Interviewer: The target is the filamentation induced by cAMP protein Fic, from Bifidobacterium.

Target sequence: MLGVSTKGDWDDWILFFCQDIEESCEDALLSVKRLVNVRQRYRSLLDEHRYSGLSVQTAMYLIGQPTVTASMLRRRFGKSPSAVQHALSRLVSVGILRAYPAGRGNLYIAPDIHKVLAAPLGAAIDVSAPLMCERGE

Starting minibinder: SMRELLDYLRSLVKNGMPDIALFTARKLLKRRRARGGSSGAAKAFYSSLEEIKEEAKEAIARDDDDDDDDDD

Modelled complex:
Amino acid sequence: MLGVSTKGDWDDWILFFCQDIEESCEDALLSVKRLVNVRQRYRSLLDEHRYSGLSVQTAMYLIGQPTVTASMLRRRFGKSPSAVQHALSRLVSVGILRAYPAGRGNLYIAPDIHKVLAAPLGAAIDVSAPLMCERGE
Amino acid sequence: SMRELLDYLRSLVKNGMPDIALFTARKLLKRRRARGGSSGAAKAFYSSLEEIKEEAKEAIARDDDDDDDDDD
Repeated sequence: MLGVSTKGDWDDWILFFCQDIEESCEDALLSVKRLVNVRQRYRSLLDEHRYSGLSVQTAMYLIGQPTVTASMLRRRFGKSPSAVQHALSRLVSVGILRAYPAGRGNLYIAPDIHKVLAAPLGAAIDVSAPLMCERGE
Repeated sequence: SMRELLDYLRSLVKNGMPDIALFTARKLLKRRRARGGSSGAAKAFYSSLEEIKEEAKEAIARDDDDDDDDDD
């Protein structure tokens, strides 16, 4: 029989979770170390391209807000629409952001940060290589 | 471990990355609210997270005062 009892298993999951704060801390520690690594990689990548100013400010902001729109950045940083659009274009060109159509404009998502946040418990995510390599170029 | 995580978050605040420490502390504290009651060890852990959260907020405020007009 492949069936699994669900009522007893549910209660066991709740009790187990209360007892395993140590495992949760190990997973959180790995995720935090990966975020620090991503932050440092973004800084190095922007330095290599000699990008500064709003591009750097935006990349650092993504660590805590990995999904943004142009209007969010205009309000956050008080910059012109053209300055914001230029910064977003730079971040897309180096692979820090990907643009997705969403209604009247684009939604910009940081895939490396989303992978860290979505990864199951301590999964080995290699954030040392650009995700753009997946396209076989 | 709980101690290893708390030490790492404290070091992030000291090493100029209080934003990551604050984000992490907030997410872990939100988890506490979802679970309800807790043991004595868990209470000590979450109390330390509250302290780290406030330290990170203070560090961010100091950096904002120092960097308020420097875009480059």

Every structure and binding effect discussed here is computed, not measured.

What does p.Asp64Glu do, in the binder's third helix?

Designer: It ranks about level with the starting design, which remains the baseline. Asp64 has no stable partner, and glutamate, one carbon longer, only grazes the target's Arg76.

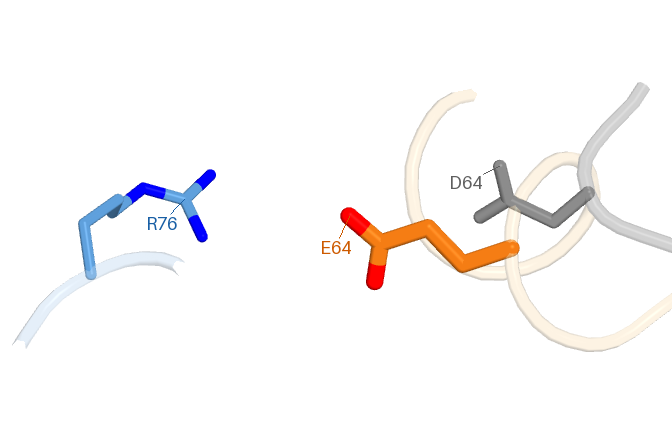
The p.Asp64Glu mutation near target Arg76, with the old side chain gray, the new one orange and the target's residues blue. These views use one predicted model apiece and draw its polar contacts as dashes; a bond that most other predictions lack is treated as absent in the text.

Interviewer: And p.Lys27Arg + p.Ala34Ile, both in the second helix?

Designer: The predicted effect is neutral, so neither is kept. Arg27 rests against target Leu121, where lysine had no lasting contact, while position 34 stays unengaged. Elsewhere, binder Arg31 loses its hydrogen bond to target Ser24, which may offset the gain.

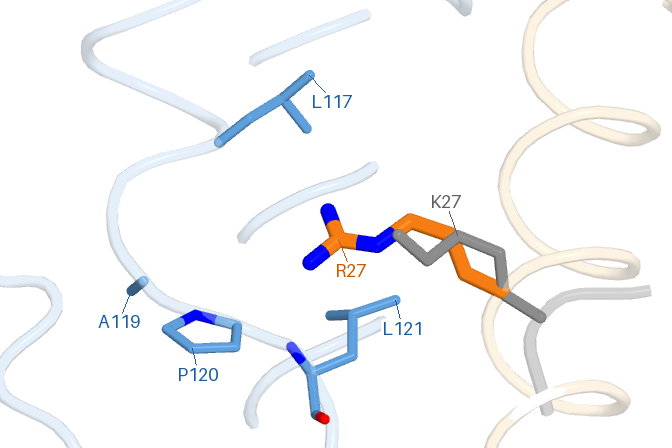
The p.Lys27Arg mutation with target Leu117, Ala119, Pro120 and Leu121.

Interviewer: What about p.Leu5Val + p.Tyr8Glu + p.Lys27Arg, spanning the first two helices?

Designer: This variant ranks higher and becomes the baseline. The smaller Val5 keeps target Cys25 and Leu29 but gives up Ala28. Glu8 keeps target Leu29 and Val32 but gives up Lys33, and Arg27 brushes target Ser31 and Leu117.

The binder also shifts: its Leu12 and Ile20 meet target Val32 and its Leu28 meets target Ser24, while some older contacts lapse. The new seating may explain the gain, but no single mutation can be credited.

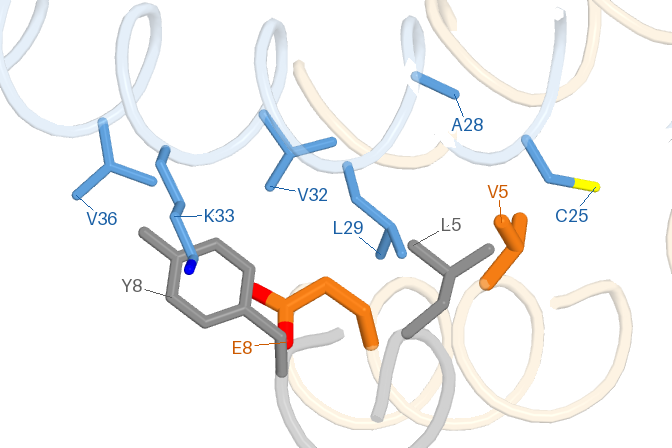
The p.Leu5Val + p.Tyr8Glu mutations with target Cys25, Ala28, Leu29, Val32 and Lys33.

Interviewer: How does p.Leu12Met + p.Ile20Met fare, in the same two helices?

Designer: It underperforms severely in silico and is dropped. In the baseline, both residues contact target Val32, and Ile20 also lies against target Leu35, Val36, Arg39 and Ile63. The variant cannot be placed reliably, so its contacts are unknown. Flexible methionines may fit this largely hydrophobic patch less well than branched side chains, though either mutation could be responsible.

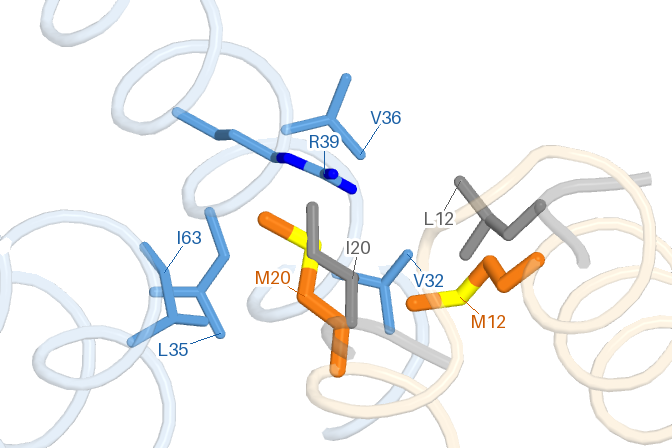
The p.Leu12Met + p.Ile20Met mutations with target Val32, Leu35, Val36, Arg39 and Ile63.

Interviewer: Take p.Glu4Arg + p.Arg35Ser + p.Glu50Leu, one in each helix.

Designer: The ranking hardly moves, and the baseline stands. Arg4 retains the contact with target Leu29, and its positive charge adds a salt bridge to target Glu26. Ser35 loses arginine's packing against target Phe17, and position 50 has no partner either way. Binder Asp71 gains a hydrogen bond to target Ser52. These changes may cancel, or each may matter little.

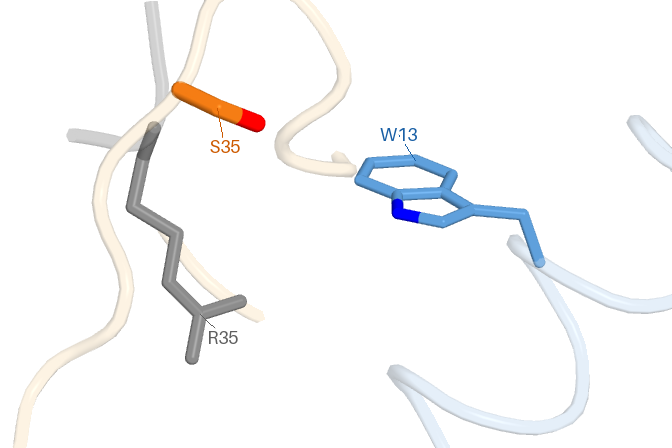
The p.Arg35Ser mutation with target Trp13, the old binder laid onto the new pose.

Interviewer: What happens with p.Ser1Val + p.Phe23Tyr + p.Arg35Gly, at the N-terminus and in the second helix?

Designer: They are predicted to destabilize the complex and are discarded. The binder moves, its Val1 sits more fully on target Cys25, and its Phe45 regains target Ile21. However, Tyr23 loses target Leu35 while keeping Gly64 and Leu117, and Gly35 loses target Phe17. A hydroxyl may be unwelcome on this nonpolar surface, and glycine can loosen a helix, but neither effect is isolated.

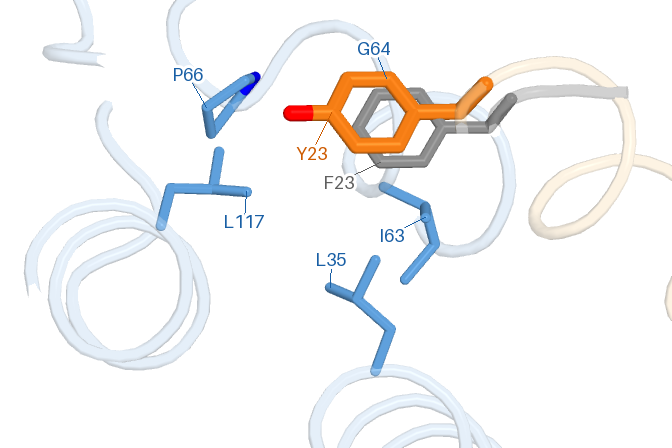
The p.Phe23Tyr mutation with target Leu35, Ile63, Gly64, Pro66 and Leu117.

Interviewer: And p.Asp19Gln + p.Asp64Glu, in the second and third helices?

Designer: The predicted effect is strongly positive, and both join the baseline. Asp19 only skimmed target Met60, whereas Gln19 packs against both Met60 and Ile63. A longer, uncharged side chain plausibly suits those hydrophobic neighbors. In a shifted pose, previously idle position 64 forms a salt bridge with target Arg76 and leans on Phe77, and binder Asp71 hydrogen-bonds to the backbone of target Leu54.

Since p.Asp64Glu alone is neutral in the starting design, any benefit from it may depend on Gln19 or the mutations already kept.

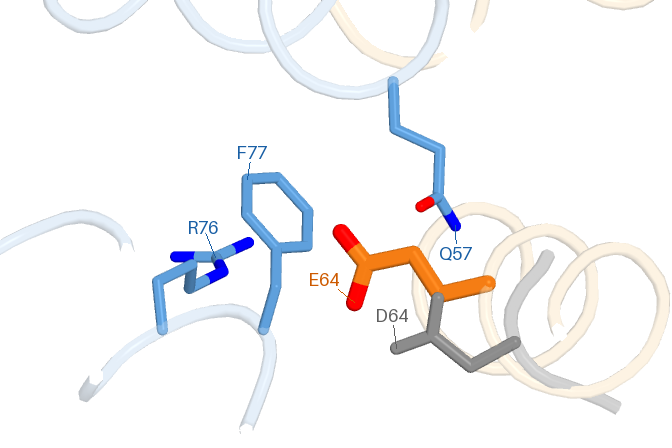
The p.Asp64Glu mutation with target Gln57, Arg76 and Phe77, the old binder laid onto the new pose.

Interviewer: What does p.Leu12Phe do in the first helix?

Designer: It ranks far lower, so leucine stays. Phe12 keeps target Val32 and adds Val36, and binder Arg27 gains a salt bridge to target Asp27. Meanwhile, binder Glu8 loses target Val32, and binder Asp71 loses its hydrogen bond. These contacts don't explain so large a drop. Perhaps the ring is too bulky here.

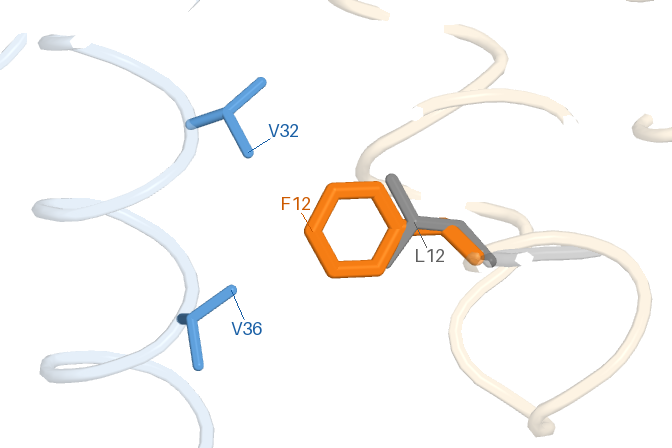
The p.Leu12Phe mutation with target Val32 and Val36.

Interviewer: And p.Phe23Val in the second helix?

Designer: It outperforms the baseline in silico and is carried forward. Valine gives up target Leu35 but holds Gly64 and Leu117. Binder Arg27 now packs against target Leu117 and hydrogen-bonds to the backbone of Ala119, and binder Leu28 reaches target Leu121, although binder Asp71 loses its hydrogen bond. A smaller nonpolar side chain may let this helix settle against the target's loop, which also fits the tyrosine result.

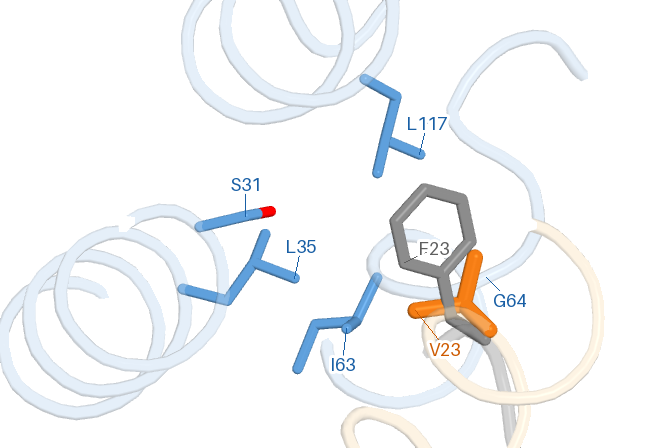
The p.Phe23Val mutation with target Ser31, Leu35, Ile63, Gly64 and Leu117.

Interviewer: What about p.Asp69Asn, in the acidic tail?

Designer: No real change is predicted, and it isn't kept. Neither side chain engages the target steadily, so this charge seems unimportant.

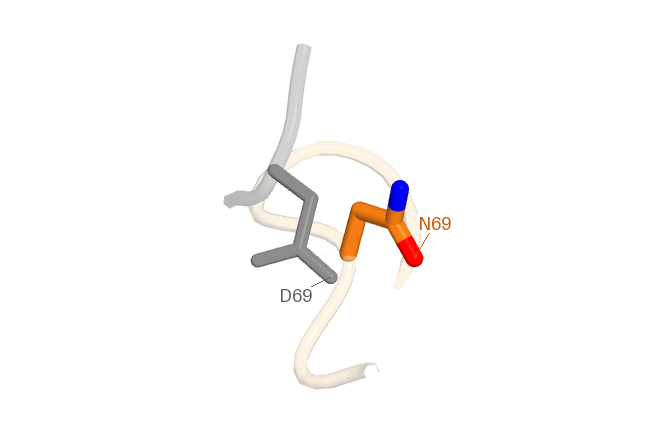
The p.Asp69Asn mutation, with no target residue close enough to draw.

Interviewer: How does p.Glu4Arg fare alone?

Designer: It ties with the baseline, so Glu4 remains. Glutamate only grazes target Leu29, while arginine packs against it and again pairs with target Glu26. The salt bridge may bring little because water competes for both charges.

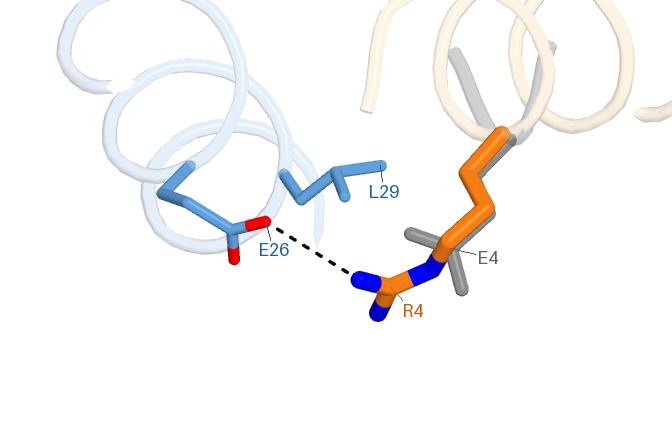
The p.Glu4Arg mutation with target Glu26 and Leu29.

Interviewer: Consider p.Arg31Leu + p.Gly37Trp, in the second helix and the following loop.

Designer: The pair ranks about the same and is set aside. Arg31 has a salt bridge to target Asp20 and hydrogen bonds to target Ser24 and the backbone of Leu121 and Ala123. Leucine keeps only packing against target Leu121. Trp37 covers target Phe17, Asp20 and Ile21, where glycine just brushed Phe17, so nonpolar contact may replace the polar network.

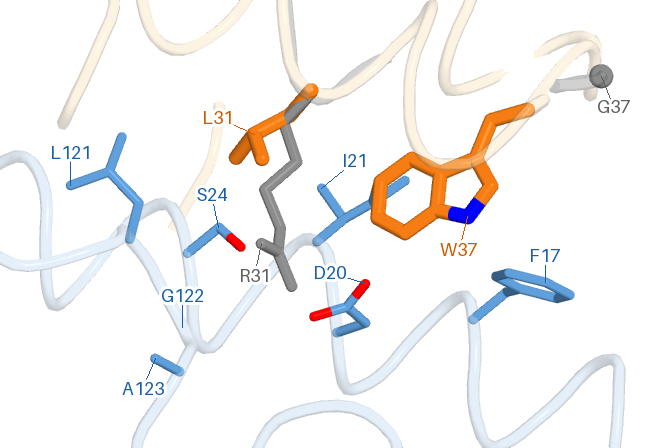
The p.Arg31Leu + p.Gly37Trp mutations with target Phe17, Asp20, Ile21, Ser24 and Leu121.

Interviewer: And p.Arg31Ala + p.Asp67Gly, in the second and third helices?

Designer: The predicted effect is negligible, leaving the baseline in place. Ala31 scarcely reaches target Ser24 and Leu121, and Gly67 loses a faint contact with target Gln57. With no tryptophan to compensate here, the Arg31 network probably contributes less than its appearance suggests.

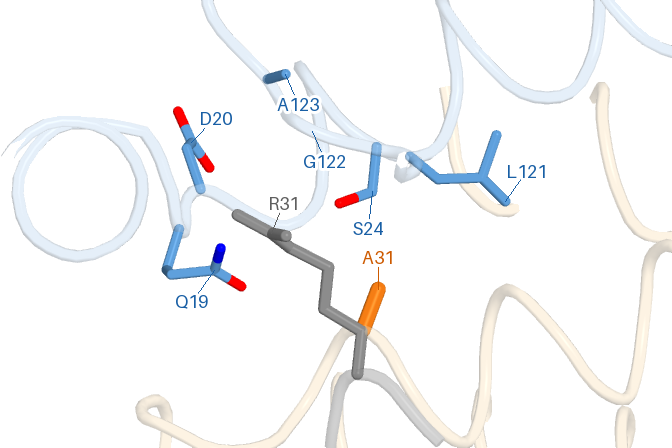
The p.Arg31Ala mutation with target Asp20, Ser24, Leu121, Gly122 and Ala123.

Interviewer: What does the neighboring p.Arg32Leu do?

Designer: It performs on a par in silico and isn't adopted. Leucine finds target Ile21, where arginine had no steady partner. Binder Arg31 trades its hydrogen bond to target Ser24 for one to the backbone of Gly122, and binder Arg35 adds packing against target Asp20. The extra contact brings no evident benefit.

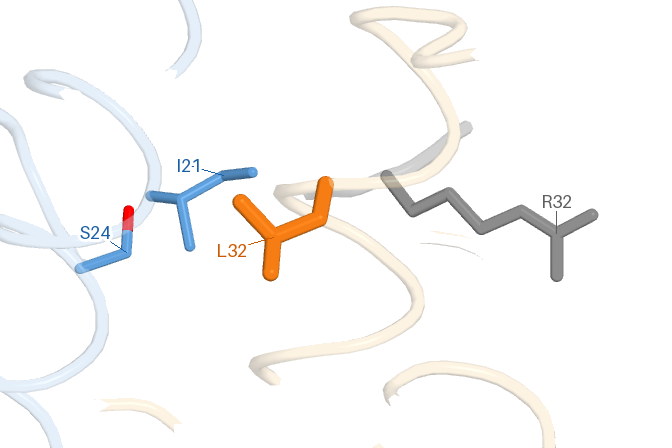
The p.Arg32Leu mutation with target Ile21 and Ser24.

Interviewer: How about p.Lys30Arg + p.Arg35Ala + p.Asp71Asn, in the second helix and tail?

Designer: The variant ranks level, so the baseline holds. Positions 30 and 71 have no lasting contact before or after. Ala35 gives up packing against target Phe17 and Ile21 and a salt bridge to Asp20, suggesting those contacts are dispensable.

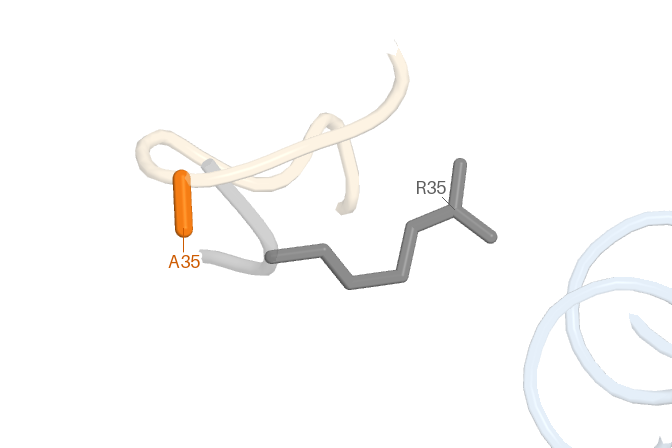
The p.Arg35Ala mutation, the old binder laid onto the new pose, with no target residue close enough to draw.

Interviewer: And p.Met2Ser + p.Glu4Arg + p.Arg35Ala, across the first two helices?

Designer: They are predicted neither to stabilize nor to destabilize the complex appreciably, and none is kept. Met2 lies against target Ile21 and Cys25, while the small Ser2 only skims them and Glu22. Arg4 again engages target Glu26 and Leu29, and Ala35 again loses its partners. As those two mutations also appear in other neutral variants, methionine seems nonessential too.

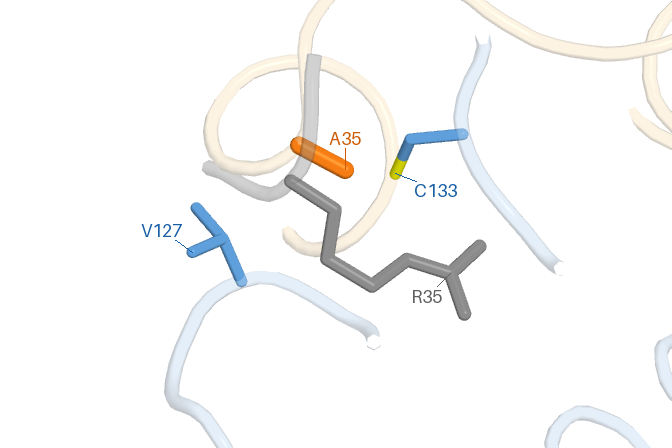
The p.Arg35Ala mutation with target Val127 and Cys133, the old binder laid onto the new pose.

Interviewer: Which design is best overall?

Designer: The one carrying p.Leu5Val + p.Tyr8Glu + p.Asp19Gln + p.Phe23Val + p.Lys27Arg + p.Asp64Glu. It ranks far higher than the start, with a confidently predicted interface.

Its sequence: SMREVLDELRSLVKNGMPQIALVTARRLLKRRRARGGSSGAAKAFYSSLEEIKEEAKEAIARDEDDDDDDDD

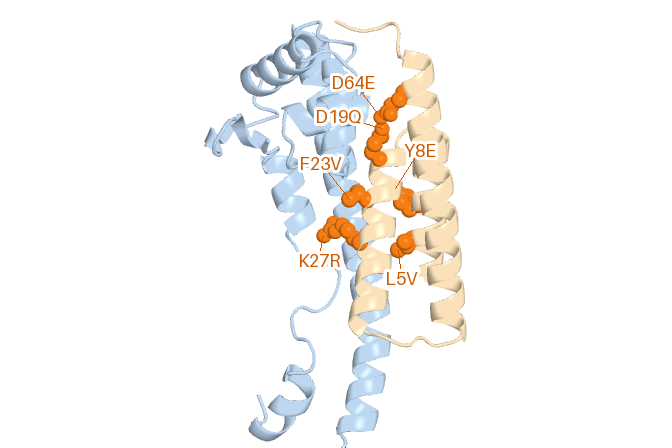
The whole final complex, target pale blue and binder pale orange, with side chains that differ from the start as orange spheres.

Interviewer: So what does this target want from a binder?

Designer: The predictions favor branched, nonpolar side chains at the center: binder Leu12 on target Val32, Ile20 among target Val32, Leu35, Val36 and Ile63, and Val23 against target Gly64 and Leu117. Valine at 23 is the only gain traced to a single mutation.

Around that core, they favor a neutral Gln19 by target Met60 and Ile63, an acidic Glu64 reaching target Arg76, and an Arg27 that hydrogen-bonds to target Ser31 and the backbone of Leu117 and Ala119. Binder Val5 and Glu8 flank target Leu29. These choices are supported only in combination.

They disfavor phenylalanine at binder position 12, methionines at 12 and 20 together and, less certainly, tyrosine at 23 or glycine at 35. Binder positions 2, 4, 31 and 32 tolerate change, and 35 accepts serine or alanine, so extra contacts at these sites need not improve predicted binding.